# Mutational analysis of a minibinder against a DUF3846 domain-containing protein

The target was a DUF3846 domain-containing protein from Gammaproteobacteria: MSVAIKFEIKGTPTTGYVLFKTYEEIGYNKLASFQQLVGGLIEPVAYIDGAVLLMNENALNDGLLAWRVPPELERIVPEHFRVNGHKVLCGPVILVADDGEDYHGFKTVELAENALK

The starting design was a 93-residue minibinder: SEALRRLARKLARAREAAEEMKRLHKEEFGAERARVIVEGASPDKPDKPVRVTVEYDALLGGRPVTNSAQFIVPPDEDPASARLWLIAEGIAQ

Everything said here about structure and binding comes from computed predictions rather than measurements.

The site centred on the target strand running through Val18, Phe20 and Tyr23. The binder's third strand paired with it, forming backbone hydrogen bonds from Ser68 and Gln70 to target Lys21 and Leu19. Binder His25, Glu28, Phe29, Tyr56 and Ala69 surrounded target Phe20, while binder Leu60 lay against target Val3, Tyr23, Glu24 and Glu25. Each mutant was made from, and compared with, the best design so far, called the template.

1. The binder bearing Asn67→Asp/Phe71→Trp was predicted to hold the target far less well than the template. On the third strand, Asn67 had touched target Thr22 and hydrogen-bonded to the backbone of target Tyr23, while Phe71 had rested on target Val18. The mutant had no reliable pose. Aspartate lacks the amide's hydrogen-bond donor and tryptophan needs more room, so either could have been responsible.

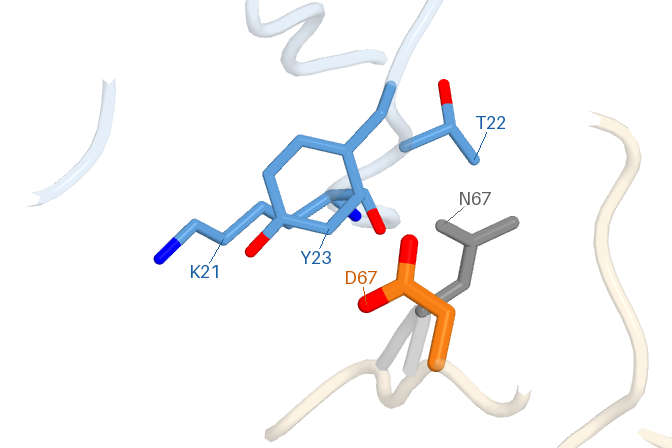
Asn67→Asp beside target Lys21, Thr22 and Tyr23, with the old side chain gray, the new one orange and target residues blue. Only one of the repeated predictions is pictured each time, with dashes for its possible hydrogen bonds; the text counts only contacts that most of the models share.

2. Asn67→Phe/Glu89→Ser greatly weakened predicted binding and left the binder's placement uncertain. Glu89, in the second helix, had only grazed target Arg68. The likelier cause was therefore position 67, where a bulky ring could not replace the hydrogen bond to target Tyr23.

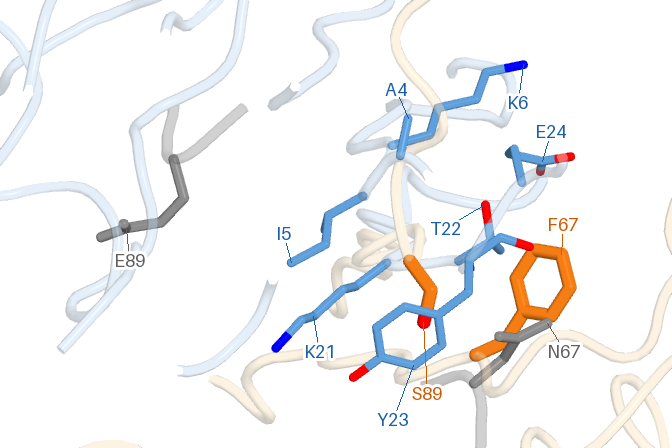
Asn67→Phe/Glu89→Ser, with target Ala4 to Lys6 and Lys21 to Glu24.

3. Swapping in Met21→Tyr/Tyr56→Trp/Ser68→Met was expected to give a far weaker binder. Met21, in the first helix, had contacted target Val18; Tyr56, in the second strand, had met target Phe20; and Ser68 had paired with target Lys21. No convincing complex emerged. All three side chains grew, which suggested crowding without identifying its source.

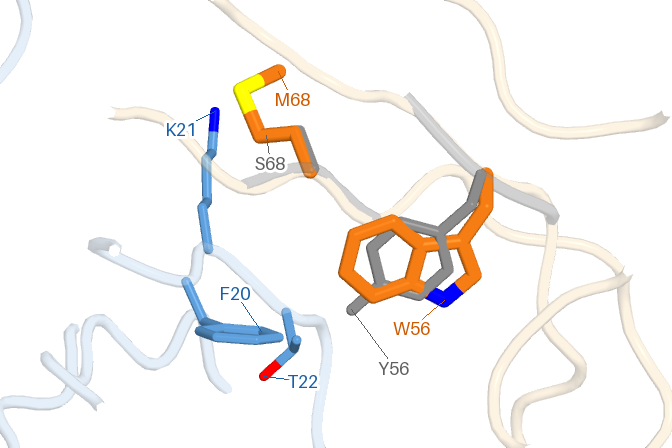
Ser68→Met and Tyr56→Trp, with target Phe20, Lys21 and Thr22.

4. Glu28→Phe/Glu89→Pro appeared to have little effect on modelled binding, and the template was retained. In the first helix, Phe28 gave up the salt bridge to target Lys10 but lay against both that lysine and target Phe20. Pro89 made no lasting contact, and binder His25 and Phe71 lost their hold on target Phe20 and Val18, respectively. The new ring's packing may have offset these losses.

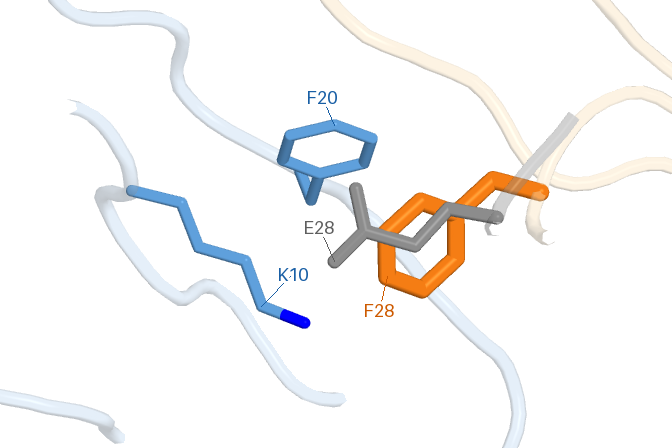
Glu28→Phe, with target Lys10 and Phe20.

5. Predicted affinity for the Tyr56→Phe/Ser68→Phe mutant fell sharply, and no dependable pose was found. Position 56, a neighbour of target Phe20, lost only a hydroxyl, whereas position 68 gained a large ring. Disturbed strand pairing at target Lys21 was plausible, although this mutant, like mutant 3, also altered Tyr56.

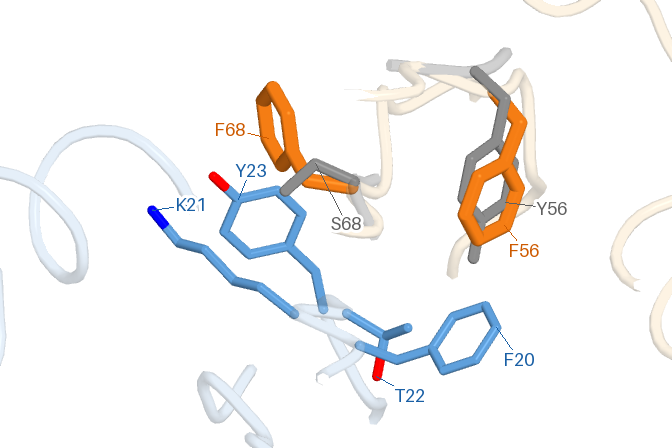
Tyr56→Phe/Ser68→Phe, with target Phe20 to Tyr23.

6. The binder bearing Glu28→His/Glu89→Arg was computed to bind about as well as the template and was not adopted. Neither new residue engaged the target steadily, and the binder shifted. Its Met21 left target Val18, which its Ile87 now reached, and its His25 and Phe29 left target Phe20. The salt bridge to target Lys10 again seemed dispensable.

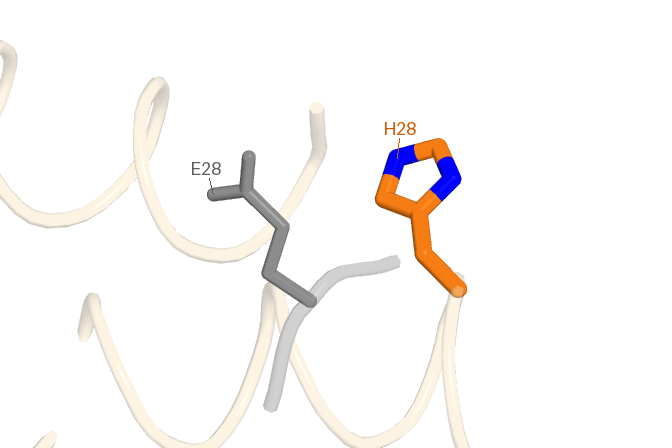
Glu28→His on the binder.

7. Thr66→Glu/Phe71→Ala severely weakened computed binding, leaving no trustworthy pose. Both mutations lay on the pairing strand. Thr66 had merely brushed target Tyr23, whereas alanine removed the ring that had covered target Val18. Lost hydrophobic packing was one possible cause, but the new charge could not be excluded.

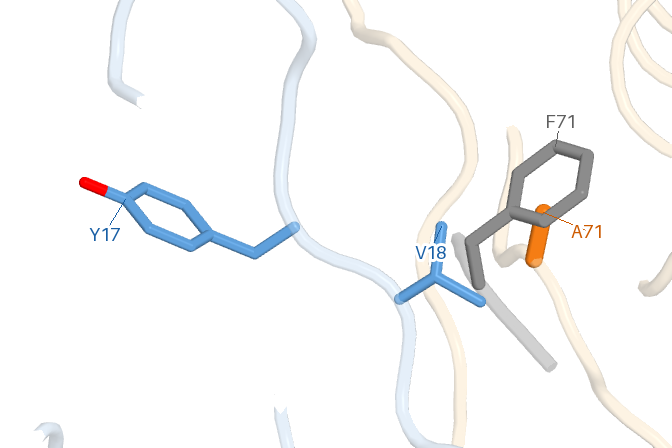
Phe71→Ala, with target Tyr17 and Val18.

8. Introducing Lys48→Glu/Asp78→Glu was predicted to give a stronger binder, and this mutant became the template. Both positions lay in loops and had no persistent contact with the target before or after. The binder became more negatively charged, but the contacts did not explain the gain.

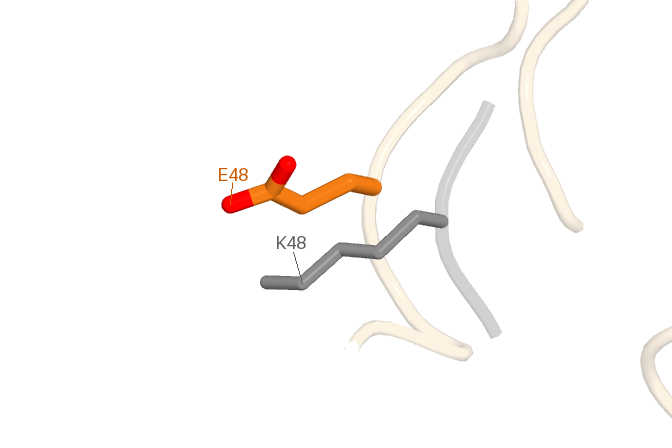
Lys48→Glu on the binder.

9. Arg63→Trp/Ser68→Tyr/Ala69→Lys appeared to impair modelled binding greatly, and the mutant could not be placed with confidence. These third-strand residues had met target Met1, Lys21 and Phe20, respectively. A long, charged lysine probably fitted poorly where alanine had adjoined the target's aromatic ring, though bulk at either other position could also have interfered.

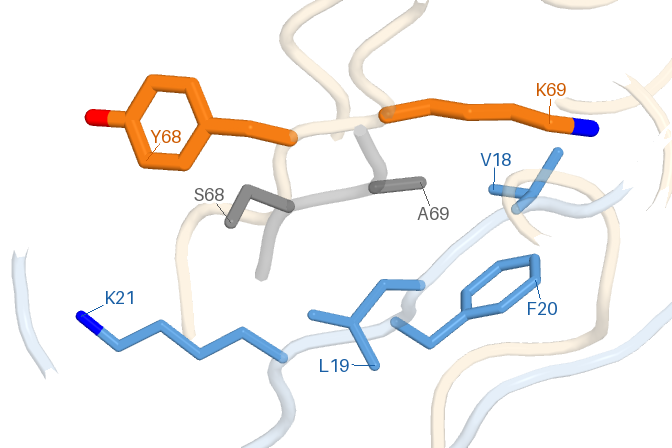
Ser68→Tyr and Ala69→Lys, with target Val18 to Lys21.

10. Predicted affinity for the Glu28→Asn/Ile87→Phe mutant went down. Asn28 kept neither of the glutamate's contacts, with target Lys10 and Phe20. Ile87, in the second helix, had rested on target Ile9 in this template, but phenylalanine only skimmed target Gly16 and Tyr17. Binder Tyr56 also parted from target Phe20. Since position 28 had tolerated other residues, Phe87 was the stronger suspect.

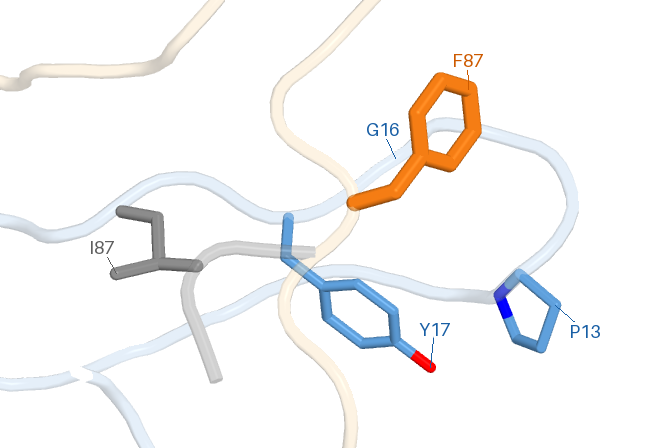
Ile87→Phe, with target Pro13, Gly16 and Tyr17.

11. The binder bearing Gly61→Asn/Pro79→Arg/Arg83→Thr was expected to stick about as well as the template, which stayed in place. Position 61 lightly touched target Glu25 with either residue, position 79 remained free of the target, and Thr83 gained only a glancing contact with target Gly16. Such marginal loop contacts were consistent with the neutral result.

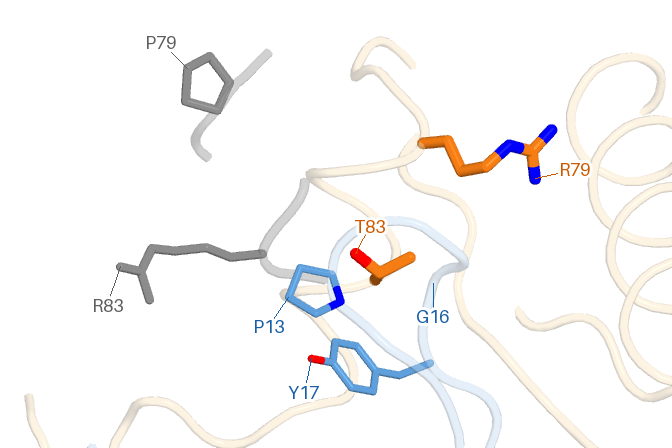
Pro79→Arg and Arg83→Thr, with target Pro13, Gly16 and Tyr17.

12. Tyr56→Ile/Thr66→Lys greatly reduced predicted binding. Ile56 failed to keep the contact with target Phe20, and binder Gln70 lost its packing against target Leu19. Lys66 grazed target Tyr23 much as threonine had. The contacts thus pointed to the loss of the aromatic ring at position 56, although that mutation was not tested alone.

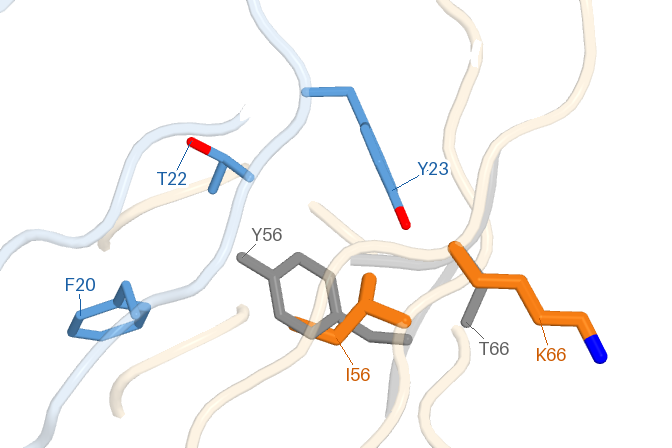
Tyr56→Ile/Thr66→Lys, with target Phe20, Thr22 and Tyr23.

13. Swapping in Leu60→Phe/Ala88→Arg was computed to leave a far weaker binder, with no well-defined pose. Leu60, in the second strand, had nestled among target Met1, Val3, Tyr23, Glu24 and Glu25. Ala88, in the second helix, had faced target Ala66 and Val88. A rigid ring may have fitted the first site badly, and a large charged group the second, nonpolar one.

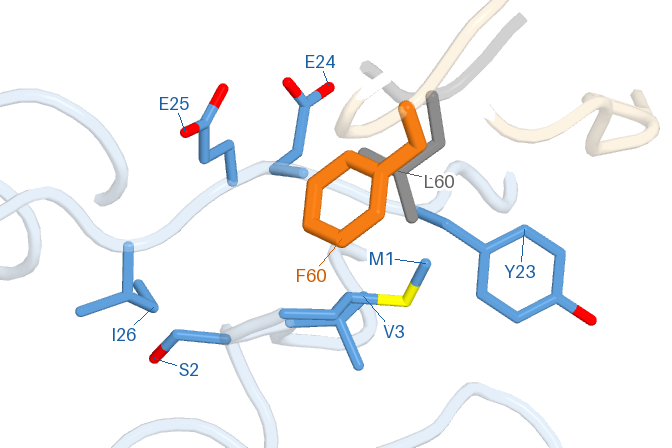
Leu60→Phe, with target Met1 to Val3 and Tyr23 to Ile26.

14. Glu20→Ala/Ile72→Leu/Pro79→Arg appeared to improve modelled binding, and all three mutations entered the template. On the third strand, Leu72 reached target Arg68, which isoleucine had not steadily done, and binder Met21 gained a contact with target Gly16. Positions 20 and 79 stayed out of the interface. Leucine branches farther from the backbone, which may have helped it meet the arginine, but its contribution was not isolated.

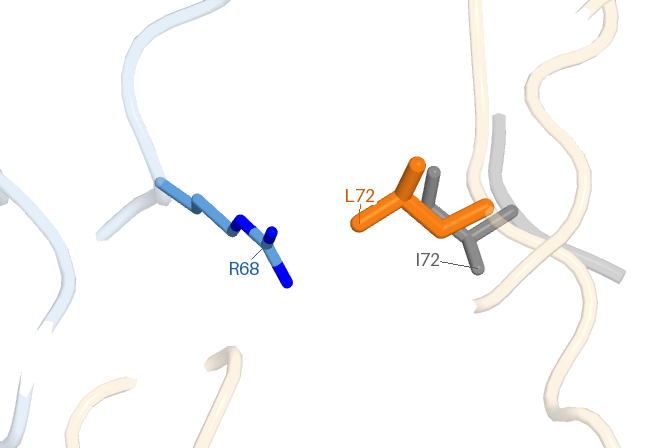
Ile72→Leu, with target Arg68.

15. Predicted affinity for the Leu60→Tyr/Ala92→Leu mutant dropped steeply, and the complex became uncertain. Ala92, in the second helix, had made no regular contact, whereas Leu60 had bridged the target's amino terminus and its Tyr23 to Glu25 segment. Together with mutant 13, this suggested that aromatic rings suited that site poorly.

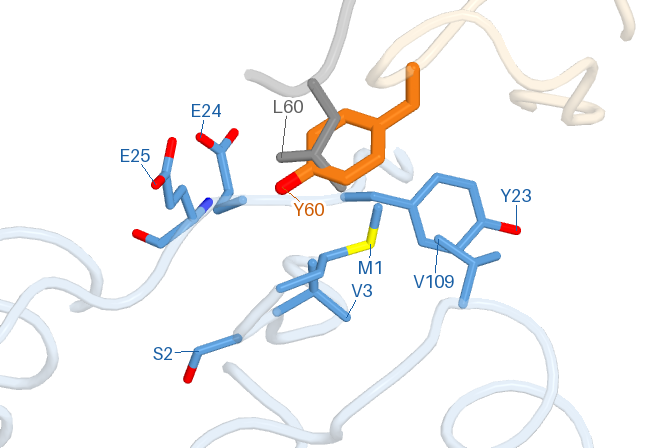
Leu60→Tyr, with target Met1 to Val3, Tyr23 to Glu25 and Val109.

16. The binder bearing Val54→Ile/Arg83→Thr was predicted to hold the target better than the template, and replaced it. Neither position, in the second strand and a loop respectively, touched the target consistently before or after. Binder Trp85, however, now lay against target Arg68. Any benefit was probably indirect, perhaps through repositioning of the loop carrying that tryptophan.

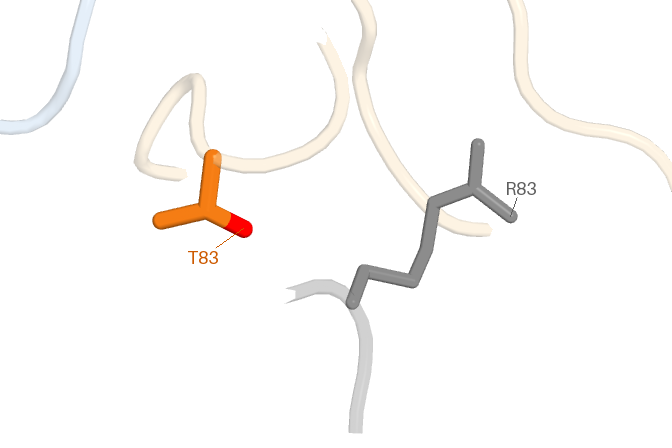
Arg83→Thr on the binder.

17. Leu24→Lys/Arg51→Phe greatly weakened computed binding. Leu24, in the first helix, had contacted target Thr15, and lysine did not. Arg51, in the second strand, had leaned on target Pro71, whereas phenylalanine only brushed target Arg68. The contacts of binder Met21 with target Gly16 and binder Trp85 with target Arg68 also disappeared. Either mutation could have caused this wider loosening.

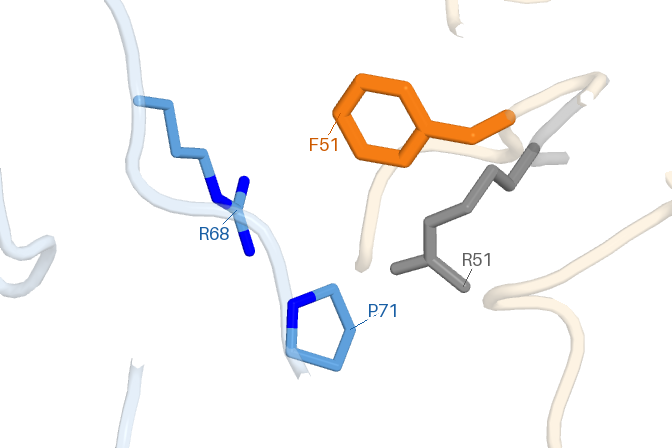
Arg51→Phe, with target Arg68 and Pro71.

18. Introducing Gly61→Asn/Pro75→Ala was expected to leave a roughly equal binder, and neither loop mutation was kept. Asn61 met target Glu25 more fully than glycine had, while position 75 remained out of contact. Binder Leu84 gained a backbone hydrogen bond to target Tyr17, and binder Trp85 moved from target Arg68 to that tyrosine. The gains and the loss may have cancelled.

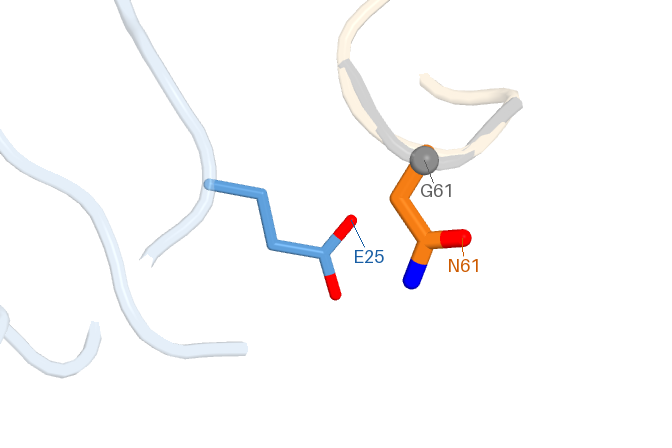
Gly61→Asn, with target Glu25.

The best design overall was mutant 16: SEALRRLARKLARAREAAEAMKRLHKEEFGAERARVIVEGASPDKPDEPVRVTIEYDALLGGRPVTNSAQFLVPPDEERASATLWLIAEGIAQ

It carried Glu20→Ala/Lys48→Glu/Val54→Ile/Ile72→Leu/Asp78→Glu/Pro79→Arg/Arg83→Thr. Its interface was modelled with confidence, and its predicted binding was far better than that of the starting design.

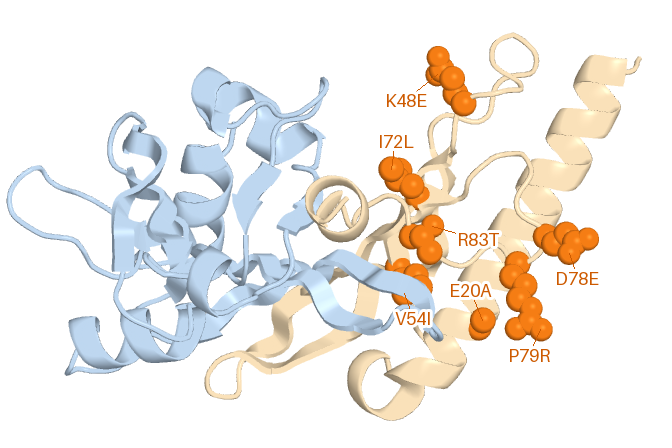
The whole final complex, with the target pale blue, the binder pale orange and the side chains that differ from the start as orange spheres.

The predictions favored a binder that preserved its central interface. Binder Ser68 and Gln70 supplied the backbone pairing, with the amide of Asn67 bonding to target Tyr23. Target Phe20 was best served by a largely aromatic enclosure of binder His25, Phe29 and Tyr56, completed by Glu28 and the small Ala69, although Glu28 was replaceable. On the flanks, the favored binder residues were leucine at 60 between target Val3 and Tyr23, nonpolar Met21 and Phe71 on target Val18, leucine at 24 on target Thr15, and the long arginine at 51 on target Pro71.

The changes to avoid, all inferred from combined mutations, were added bulk at binder positions 68 and 69, aromatic rings at 60, a large charged residue at 88, and replacement of Asn67, Tyr56 or Phe71. Every predicted gain came instead from positions that had no steady target contact in their template, and two of those gains coincided with new nonpolar packing against target Arg68. The predictions therefore favored keeping the paired strand's contacts and the Phe20 enclosure intact while refining the residues around them.